# Recognizing a helix and loop on a DUF469 family protein

An exposed aromatic ring with charged groups close by poses a problem for a binder. Covering the ring is favorable, but it can strip water from the neighboring charges, which then need new partners. The target here, a DUF469 family protein from an Acidobacteriota bacterium, offers such a site where a helix ends in a loop and a second helix runs nearby.

Target sequence: MGMVKSKLKRRLRKKFHLGEFQEFGFDVSVNFKKGNGEIQFDKFWNAFIGEIEKNGLVCGGGGDYNGWQVFVTSERKFASPTSSDKERIRIWLESCFEVENCKVGEFLDAWNDPKWNY

The binder is a nanobody, numbered sequentially along its chain rather than by an antibody convention.

Starting sequence: QVKLEESGGGLVQAGGSLRLSCAASERIPDNSIMAWFRQAPGAEREFVAVISLLTEFTYYADSVKGRFTISRDNAKVTVYLQMNNLKREDTAVYFCAVGGRSKNYDSERTYAYWGQGTQVTVSS

This is the structural model for those sequences.
Amino acid sequence: MGMVKSKLKRRLRKKFHLGEFQEFGFDVSVNFKKGNGEIQFDKFWNAFIGEIEKNGLVCGGGGDYNGWQVFVTSERKFASPTSSDKERIRIWLESCFEVENCKVGEFLDAWNDPKWNY
Amino acid sequence: QVKLEESGGGLVQAGGSLRLSCAASERIPDNSIMAWFRQAPGAEREFVAVISLLTEFTYYADSVKGRFTISRDNAKVTVYLQMNNLKREDTAVYFCAVGGRSKNYDSERTYAYWGQGTQVTVSS
Repeated sequence: MGMVKSKLKRRLRKKFHLGEFQEFGFDVSVNFKKGNGEIQFDKFWNAFIGEIEKNGLVCGGGGDYNGWQVFVTSERKFASPTSSDKERIRIWLESCFEVENCKVGEFLDAWNDPKWNY
Repeated sequence: QVKLEESGGGLVQAGGSLRLSCAASERIPDNSIMAWFRQAPGAEREFVAVISLLTEFTYYADSVKGRFTISRDNAKVTVYLQMNNLKREDTAVYFCAVGGRSKNYDSERTYAYWGQGTQVTVSS
């Protein structure tokens, strides 16, 4: 991030996650295949979380044995996942025969995107 | 390097049951899948069932769904195929296989290691 000419002082840019203090994330949604055996949601979820955390990422969200939707961000303050992180997660999910389909979304501002307005 | 050994095959009357076992010579990585395939005389080898060693999620060919159950032990070195209500069409050599994670679980090319096979014969 280059220096941003702004009316706001650095302290306020930091407080409001603007400019060089922006943090981005991306949505991941997963739908599971129908199978003869019961999906072990907890085991798949734990494996996914492990894959996310390999490069210092975290996620929040929820789901059940039909699927889930989560938002993936960096665990480090003022940092964001990279395009390489996103691609790694997409490939990992696409390699899983348990997955019917998955969507990996575009990068969104984790703090200031309109979808967080509530 | 990984060797797979199937056992439990044999002759059984239609409607009967058999349980096949596939023992691995060493521990299989947790991110692997293990599968059963079968080959009837004069036919191509076909997919039967698969299990994820990570999640224990299973999937079956339509022809065996509801009759066969794939499972594994906690040590992840033995995989089983419980075959119930056996039919003449189930007569085949059954092969155990191990591969990496893949959406192409029903393709032979996904699997790097194969057992020698065990004969299952279902009579009248």

All structures and binding effects come from assessing computer models, and none is measured. Each step compares one mutation in the binder with the baseline, the best design up to that point.

## Around the target's Phe97 and Glu98

The first step is Thr55→Asn in CDR2, where threonine rests against the target's Phe44 and hydrogen-bonds to its Glu98. In the starting design, the mutation seems unfavorable to predicted binding. The variant has no reliable pose, so its contacts are unknown. Threonine offers a methyl group beside a hydroxyl, which probably suits this boundary between a ring and a carboxylate better than an amide does.

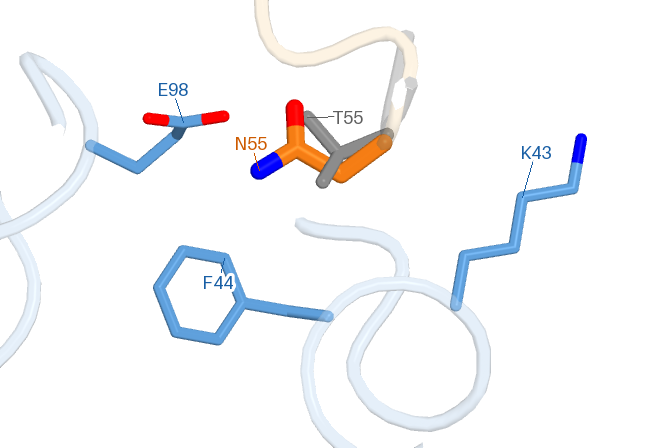
Thr55→Asn, laid onto the earlier pose near Lys43, Phe44 and Glu98, with the old side chain gray, the new one orange and target residues blue. Each close-up shows one of several predicted models, with close polar atoms joined by dashes; a bond that most other predictions lack is treated as absent in the text.

Tyr105→Asp replaces a CDR3 ring that lies against the target's Phe97. The variant's computed binding is judged worse than the baseline's. No dependable pose emerges, but trading aromatic contact for a charge beside a nonpolar ring is a plausible cost. Tyr105 stays.

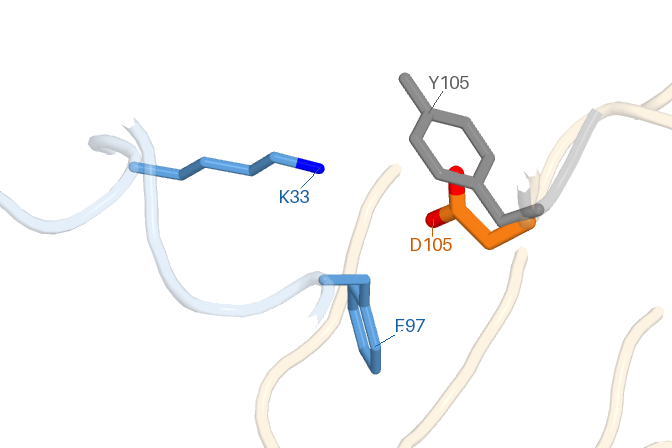
Tyr105→Asp beside the target's Lys33 and Phe97.

Arg101, also in CDR3, contacts the target's Cys96 and forms a salt bridge with its Glu98. Evaluated in the model, Arg101→Asn helps binding greatly and becomes the baseline. Asparagine keeps the Cys96 contact and hydrogen-bonds to both Glu98 and the backbone of Phe97. A short amide that engages the loop at two points is apparently worth more than a flexible ion pair. The gain comes even though the binder's Glu56 loses its own salt bridge to the target's Lys43.

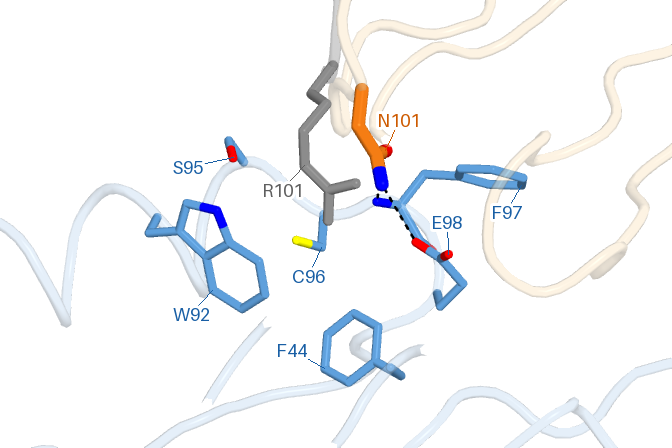
Arg101→Asn among the target's Phe44, Trp92, Ser95, Cys96, Phe97 and Glu98.

Asn101→Thr puts a hydroxyl in place of the amide that holds Cys96, Phe97 and Glu98. If it is introduced, binding is expected to weaken. Threonine keeps only the bond to the Phe97 backbone, probably because it is too short to serve both polar partners.

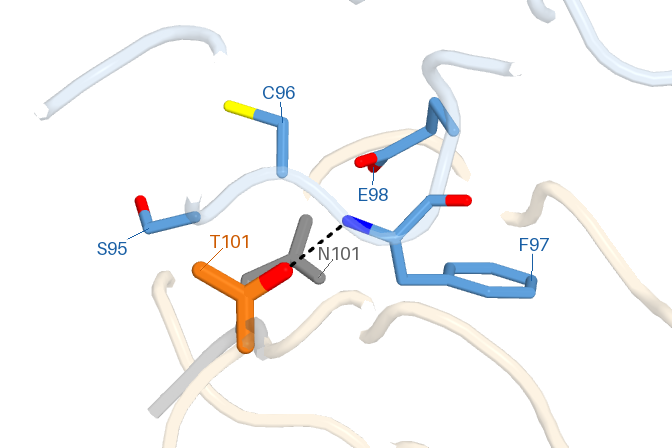
Asn101→Thr beside the target's Ser95, Cys96, Phe97 and Glu98.

Asn101→Gln moves that same amide outward by one methylene. In the model this seems unfavorable to binding. Glutamine keeps the Glu98 bond but loses Cys96 and the Phe97 backbone, which suggests that reach matters as much as the functional group. The Glu56 salt bridge returns in both this variant and the threonine one without rescuing either.

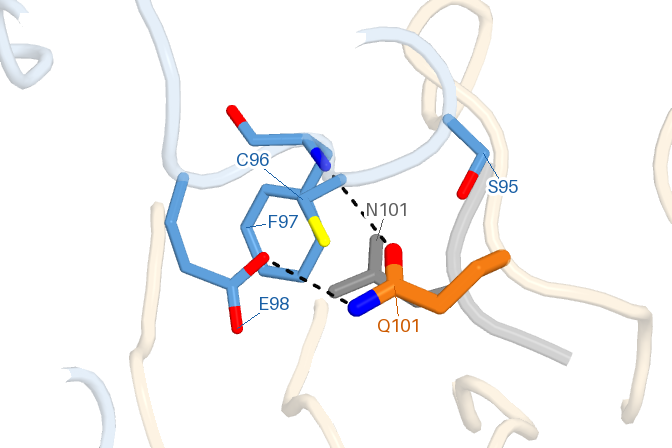
Asn101→Gln with the target's loop from Ser95 to Glu98.

Asn101→Ile sets a branched hydrocarbon where asparagine makes its two hydrogen bonds. Against the baseline, predicted binding is judged far worse. The model cannot place this variant with confidence. Isoleucine's side chain can supply neither bond and may leave the target's polar groups covered but unsatisfied, so Asn101 stays.

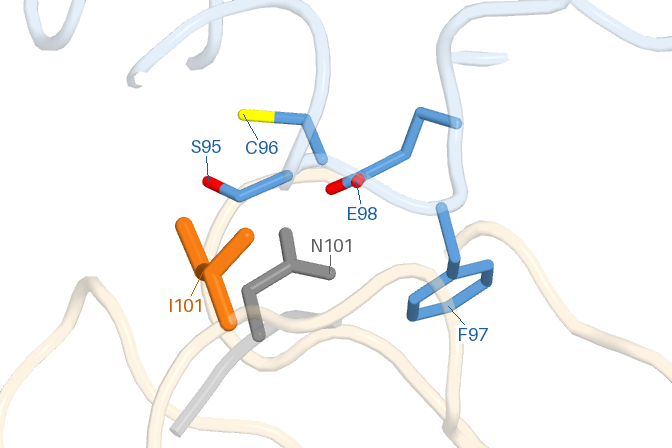
Asn101→Ile near the target's Ser95, Cys96, Phe97 and Glu98.

## The helix end and the flanking loop

The binder's Lys103 leans on the target's Glu94, pairs backbone to backbone with Ser95 and hydrogen-bonds to the Val99 backbone, though it also sits near the like charge of Lys33. Lys103→Phe, when evaluated, greatly hurts computed binding. No trustworthy pose results. Any relief from charge repulsion is probably outweighed by forcing a rigid ring into these polar surroundings.

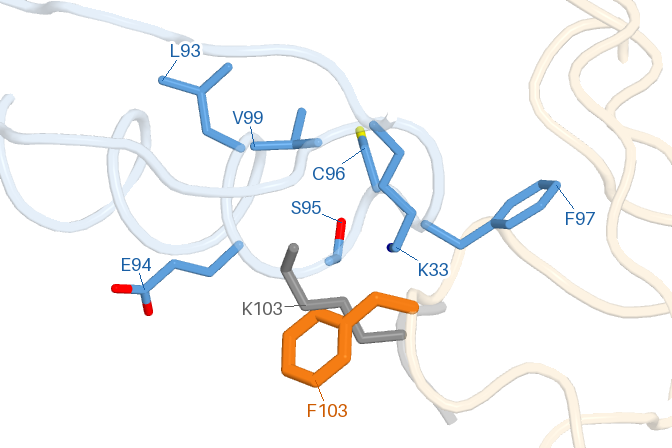
Lys103→Phe, laid onto the earlier pose near the target's Lys33, residues Leu93 to Phe97, and Val99.

Ser102→Val alters a binder residue whose contact is a main-chain hydrogen bond with the target's Ser95. With valine in place, binding is predicted to weaken sharply, and the pose becomes uncertain. Valine could in principle make the same bond, so the cause may be added bulk or the missing hydroxyl.

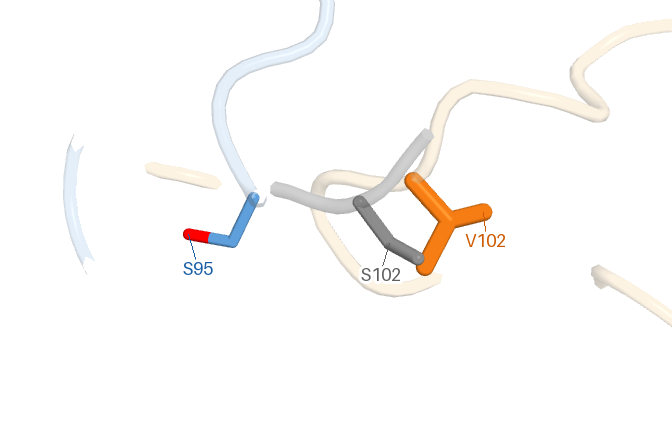
Ser102→Val next to the target's Ser95.

In CDR2, Phe57 spreads across the target's Lys33, Lys34, Gly35, Ile39, Phe97 and Glu98. Phe57→Tyr seems inconsequential for modelled binding. Tyrosine keeps all these contacts except Lys34, and its hydroxyl finds no hydrogen-bond partner on the target. The shared ring presumably does the work, and the baseline keeps phenylalanine.

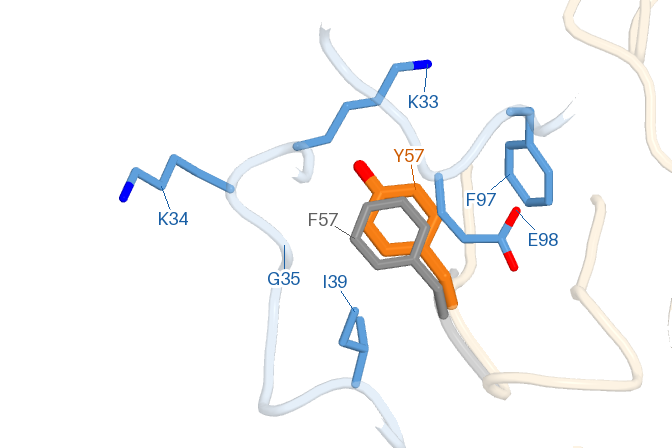
Phe57→Tyr among the target's Lys33, Lys34, Gly35, Ile39, Phe97 and Glu98.

Ser102→Pro returns to the main-chain link with Ser95. This variant's predicted binding is judged far worse, and it has no settled pose. Proline restricts the backbone and removes its NH, but like valine it also replaces a small polar side chain with a larger nonpolar one, which may be the common cause.

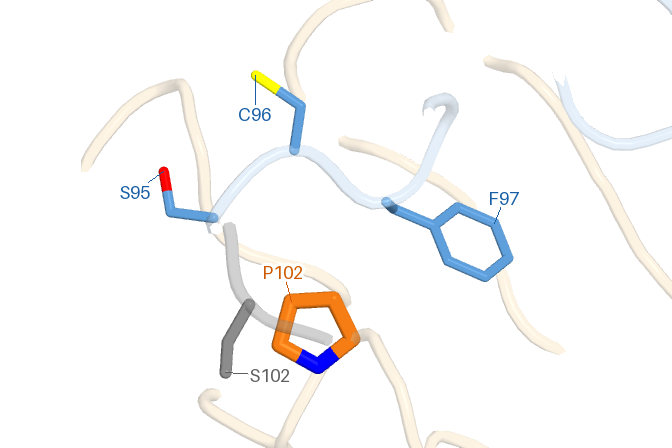
Ser102→Pro beside the target's Ser95, Cys96 and Phe97.

## CDR2 and CDR3 on either side of the loop

The binder's Ser52 touches the target's Phe97 and hydrogen-bonds to Glu98. On evaluation, Ser52→Asn helps predicted binding and joins Asn101 in the baseline. Asparagine preserves both interactions and also packs against Glu98, so it probably fills the space more completely. Nearby, Glu56 regains its salt bridge with the target's Lys43 and Phe57 picks up the target's Phe32, either of which may contribute.

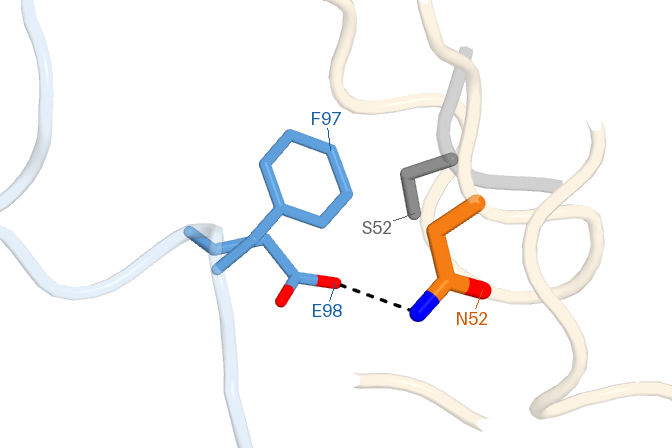
Ser52→Asn against the target's Phe97 and Glu98.

Phe57 now lies among the target's Phe32, Asn36, Gln40, Phe41, Phe44, Phe97 and Glu98. If Phe57→Leu is introduced, binding is expected to weaken greatly. The binder shifts, leaving leucine against Lys43 and Ala47, and the binder's Val50 loses Phe97. Since tyrosine is tolerated in the earlier baseline, this position appears to need a broad aromatic face, and hydrophobicity alone is not enough.

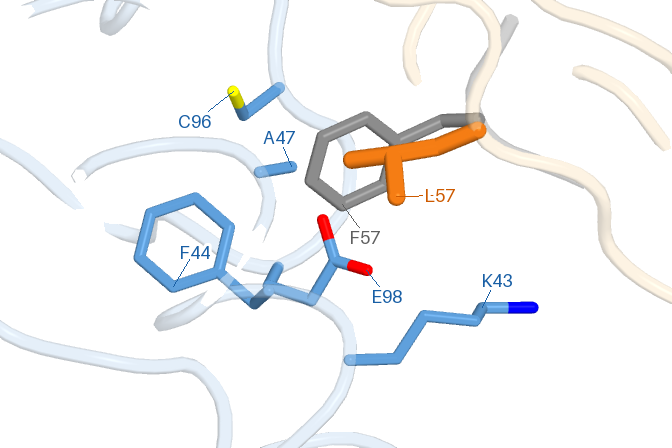
Phe57→Leu, with the old binder laid onto the new pose, near the target's Lys43, Phe44, Ala47, Cys96 and Glu98.

Ser102→Leu places a longer side chain, branched farther from the backbone, at the link to Ser95. It seems strongly unfavorable to computed binding, and no credible pose is found. Valine, proline and leucine differ in shape yet fare alike, suggesting a need for smallness, polarity or both.

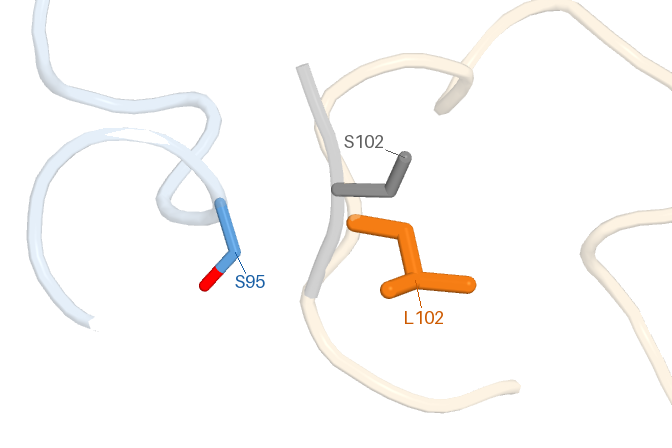
Ser102→Leu next to the target's Ser95.

Asn101→Leu swaps the residue bound to Cys96, the Phe97 backbone and Glu98 for a hydrocarbon of similar outline. The variant is judged worse in the predictions. Leucine only grazes the target's Trp92 and Ser95, and all three original contacts are gone. Shape apparently cannot substitute for hydrogen bonds here, although the contacts do not explain why the loss is milder than with isoleucine in the earlier baseline.

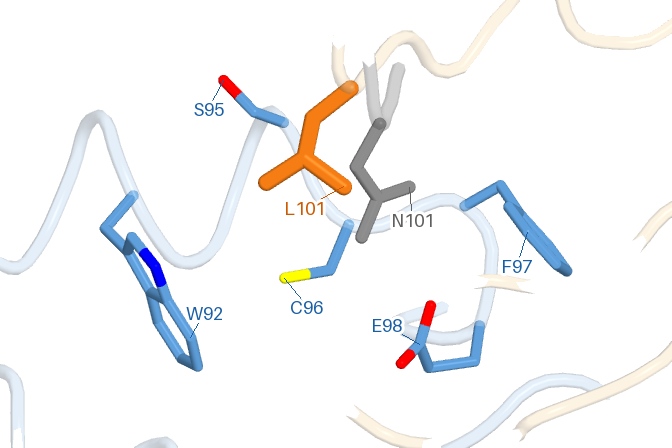
Asn101→Leu near the target's Trp92, Ser95, Cys96, Phe97 and Glu98.

## CDR1 and the rim of CDR2

Ile33 in CDR1 is another of the binder residues resting on the target's Phe97. Evaluation of Ile33→Arg predicts that it hurts binding badly. Arginine still contacts the ring, so the contacts alone do not account for the loss. A likely cost is placing a charged group in the nonpolar lining around Phe97.

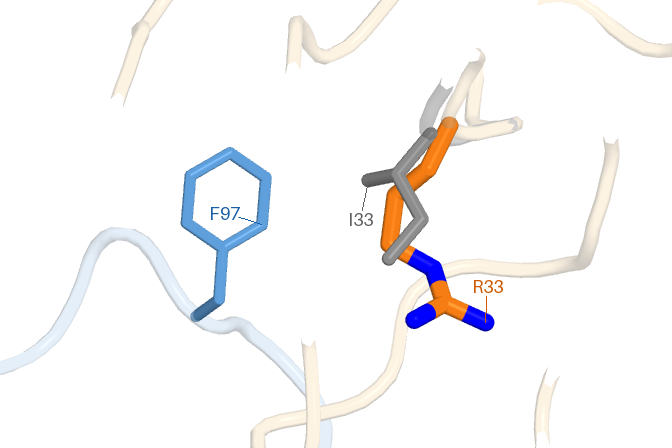
Ile33→Arg against the target's Phe97.

The binder's Leu54 only brushes the target's Lys43 and Ala47. If Leu54→Thr is made, modelled binding weakens. Threonine retains just a faint touch on Lys43, while the binder's Phe57 loses Phe32 and Asn36, and its Thr58 loses a backbone hydrogen bond to Asn36. Leucine may therefore help to position CDR2 despite its slight direct contact.

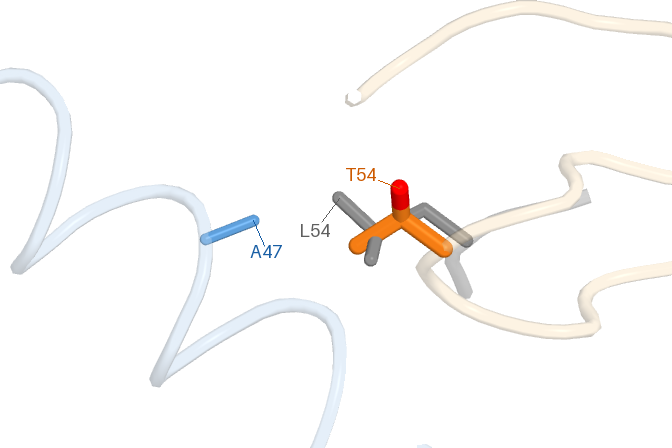
Leu54→Thr near the target's Ala47.

Asn52→His changes the residue that packs against Phe97 and Glu98 and hydrogen-bonds to the latter. It seems to make little difference to predicted binding. Histidine reproduces all these interactions, consistent with a position that suits a hydrogen-bonding group somewhat larger than serine. The baseline keeps asparagine.

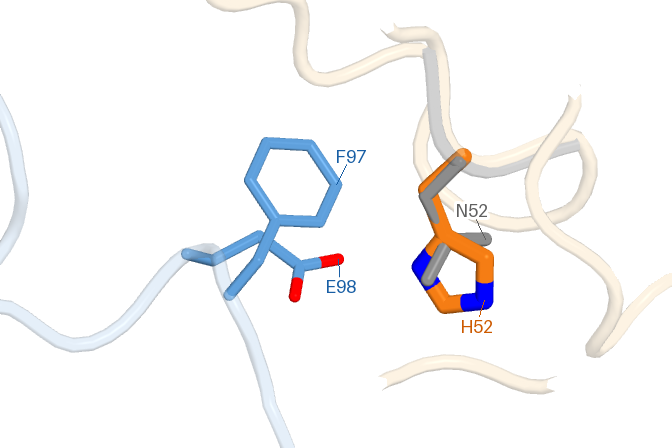
Asn52→His beside the target's Phe97 and Glu98.

Asn31→Asp adds a negative charge in CDR1, where asparagine makes only glancing contact with the target's Trp92. Compared with the baseline, its computed binding is judged better, and the mutation is kept. Aspartate has no persistent target contact, and the only gain is packing of the binder's Glu56 on the target's Lys43. The contacts leave this improvement largely unexplained.

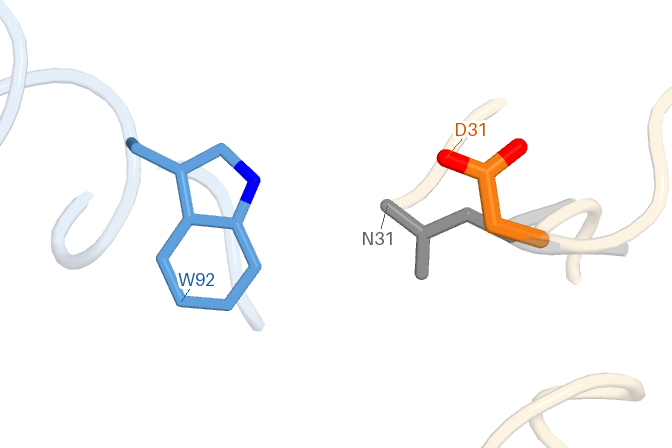
Asn31→Asp near the target's Trp92.

## The assembled interface

The best design overall carries Asn31→Asp, Ser52→Asn and Arg101→Asn. It is predicted to bind far better than the starting design, with moderate confidence in the modelled interface.

Final sequence: QVKLEESGGGLVQAGGSLRLSCAASERIPDDSIMAWFRQAPGAEREFVAVINLLTEFTYYADSVKGRFTISRDNAKVTVYLQMNNLKREDTAVYFCAVGGNSKNYDSERTYAYWGQGTQVTVSS

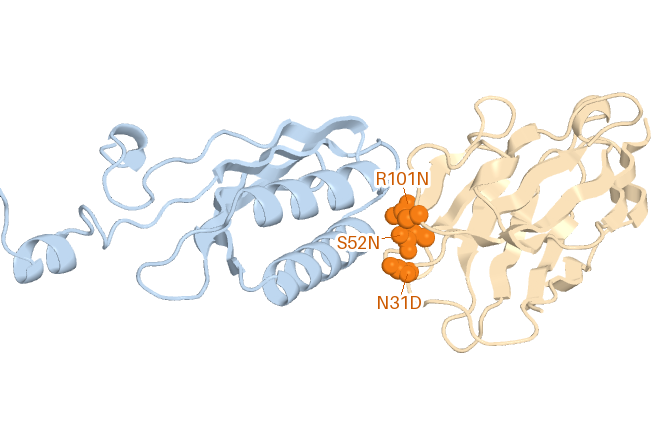
The final complex, with the target pale blue, the binder pale orange and the side chains that differ from the start as orange spheres.

The predictions favor a binder that surrounds the target's Phe97 with nonpolar and aromatic side chains, here Ile33, Val50, Phe57, Tyr59 and Tyr105. Position 57 does best with an aromatic ring, which in the final model also reaches the target's Phe32, Phe41 and Phe44. Charged replacements at 33 and 105 are disfavored.

For the neighboring Glu98, the models prefer neutral hydrogen-bonding groups of the appropriate length: asparagine or histidine at 52, threonine at 55, and above all asparagine at 101, which also engages the Phe97 backbone. Arginine, glutamine, threonine and the hydrocarbons tried at 101 all fare worse.

At the helix end, the predictions favor keeping Ser102 and Lys103, and avoiding larger nonpolar residues at the first and phenylalanine at the second. On the rim they prefer leucine to threonine at 54 and aspartate to asparagine at 31, although neither preference rests on a firm contact with the target.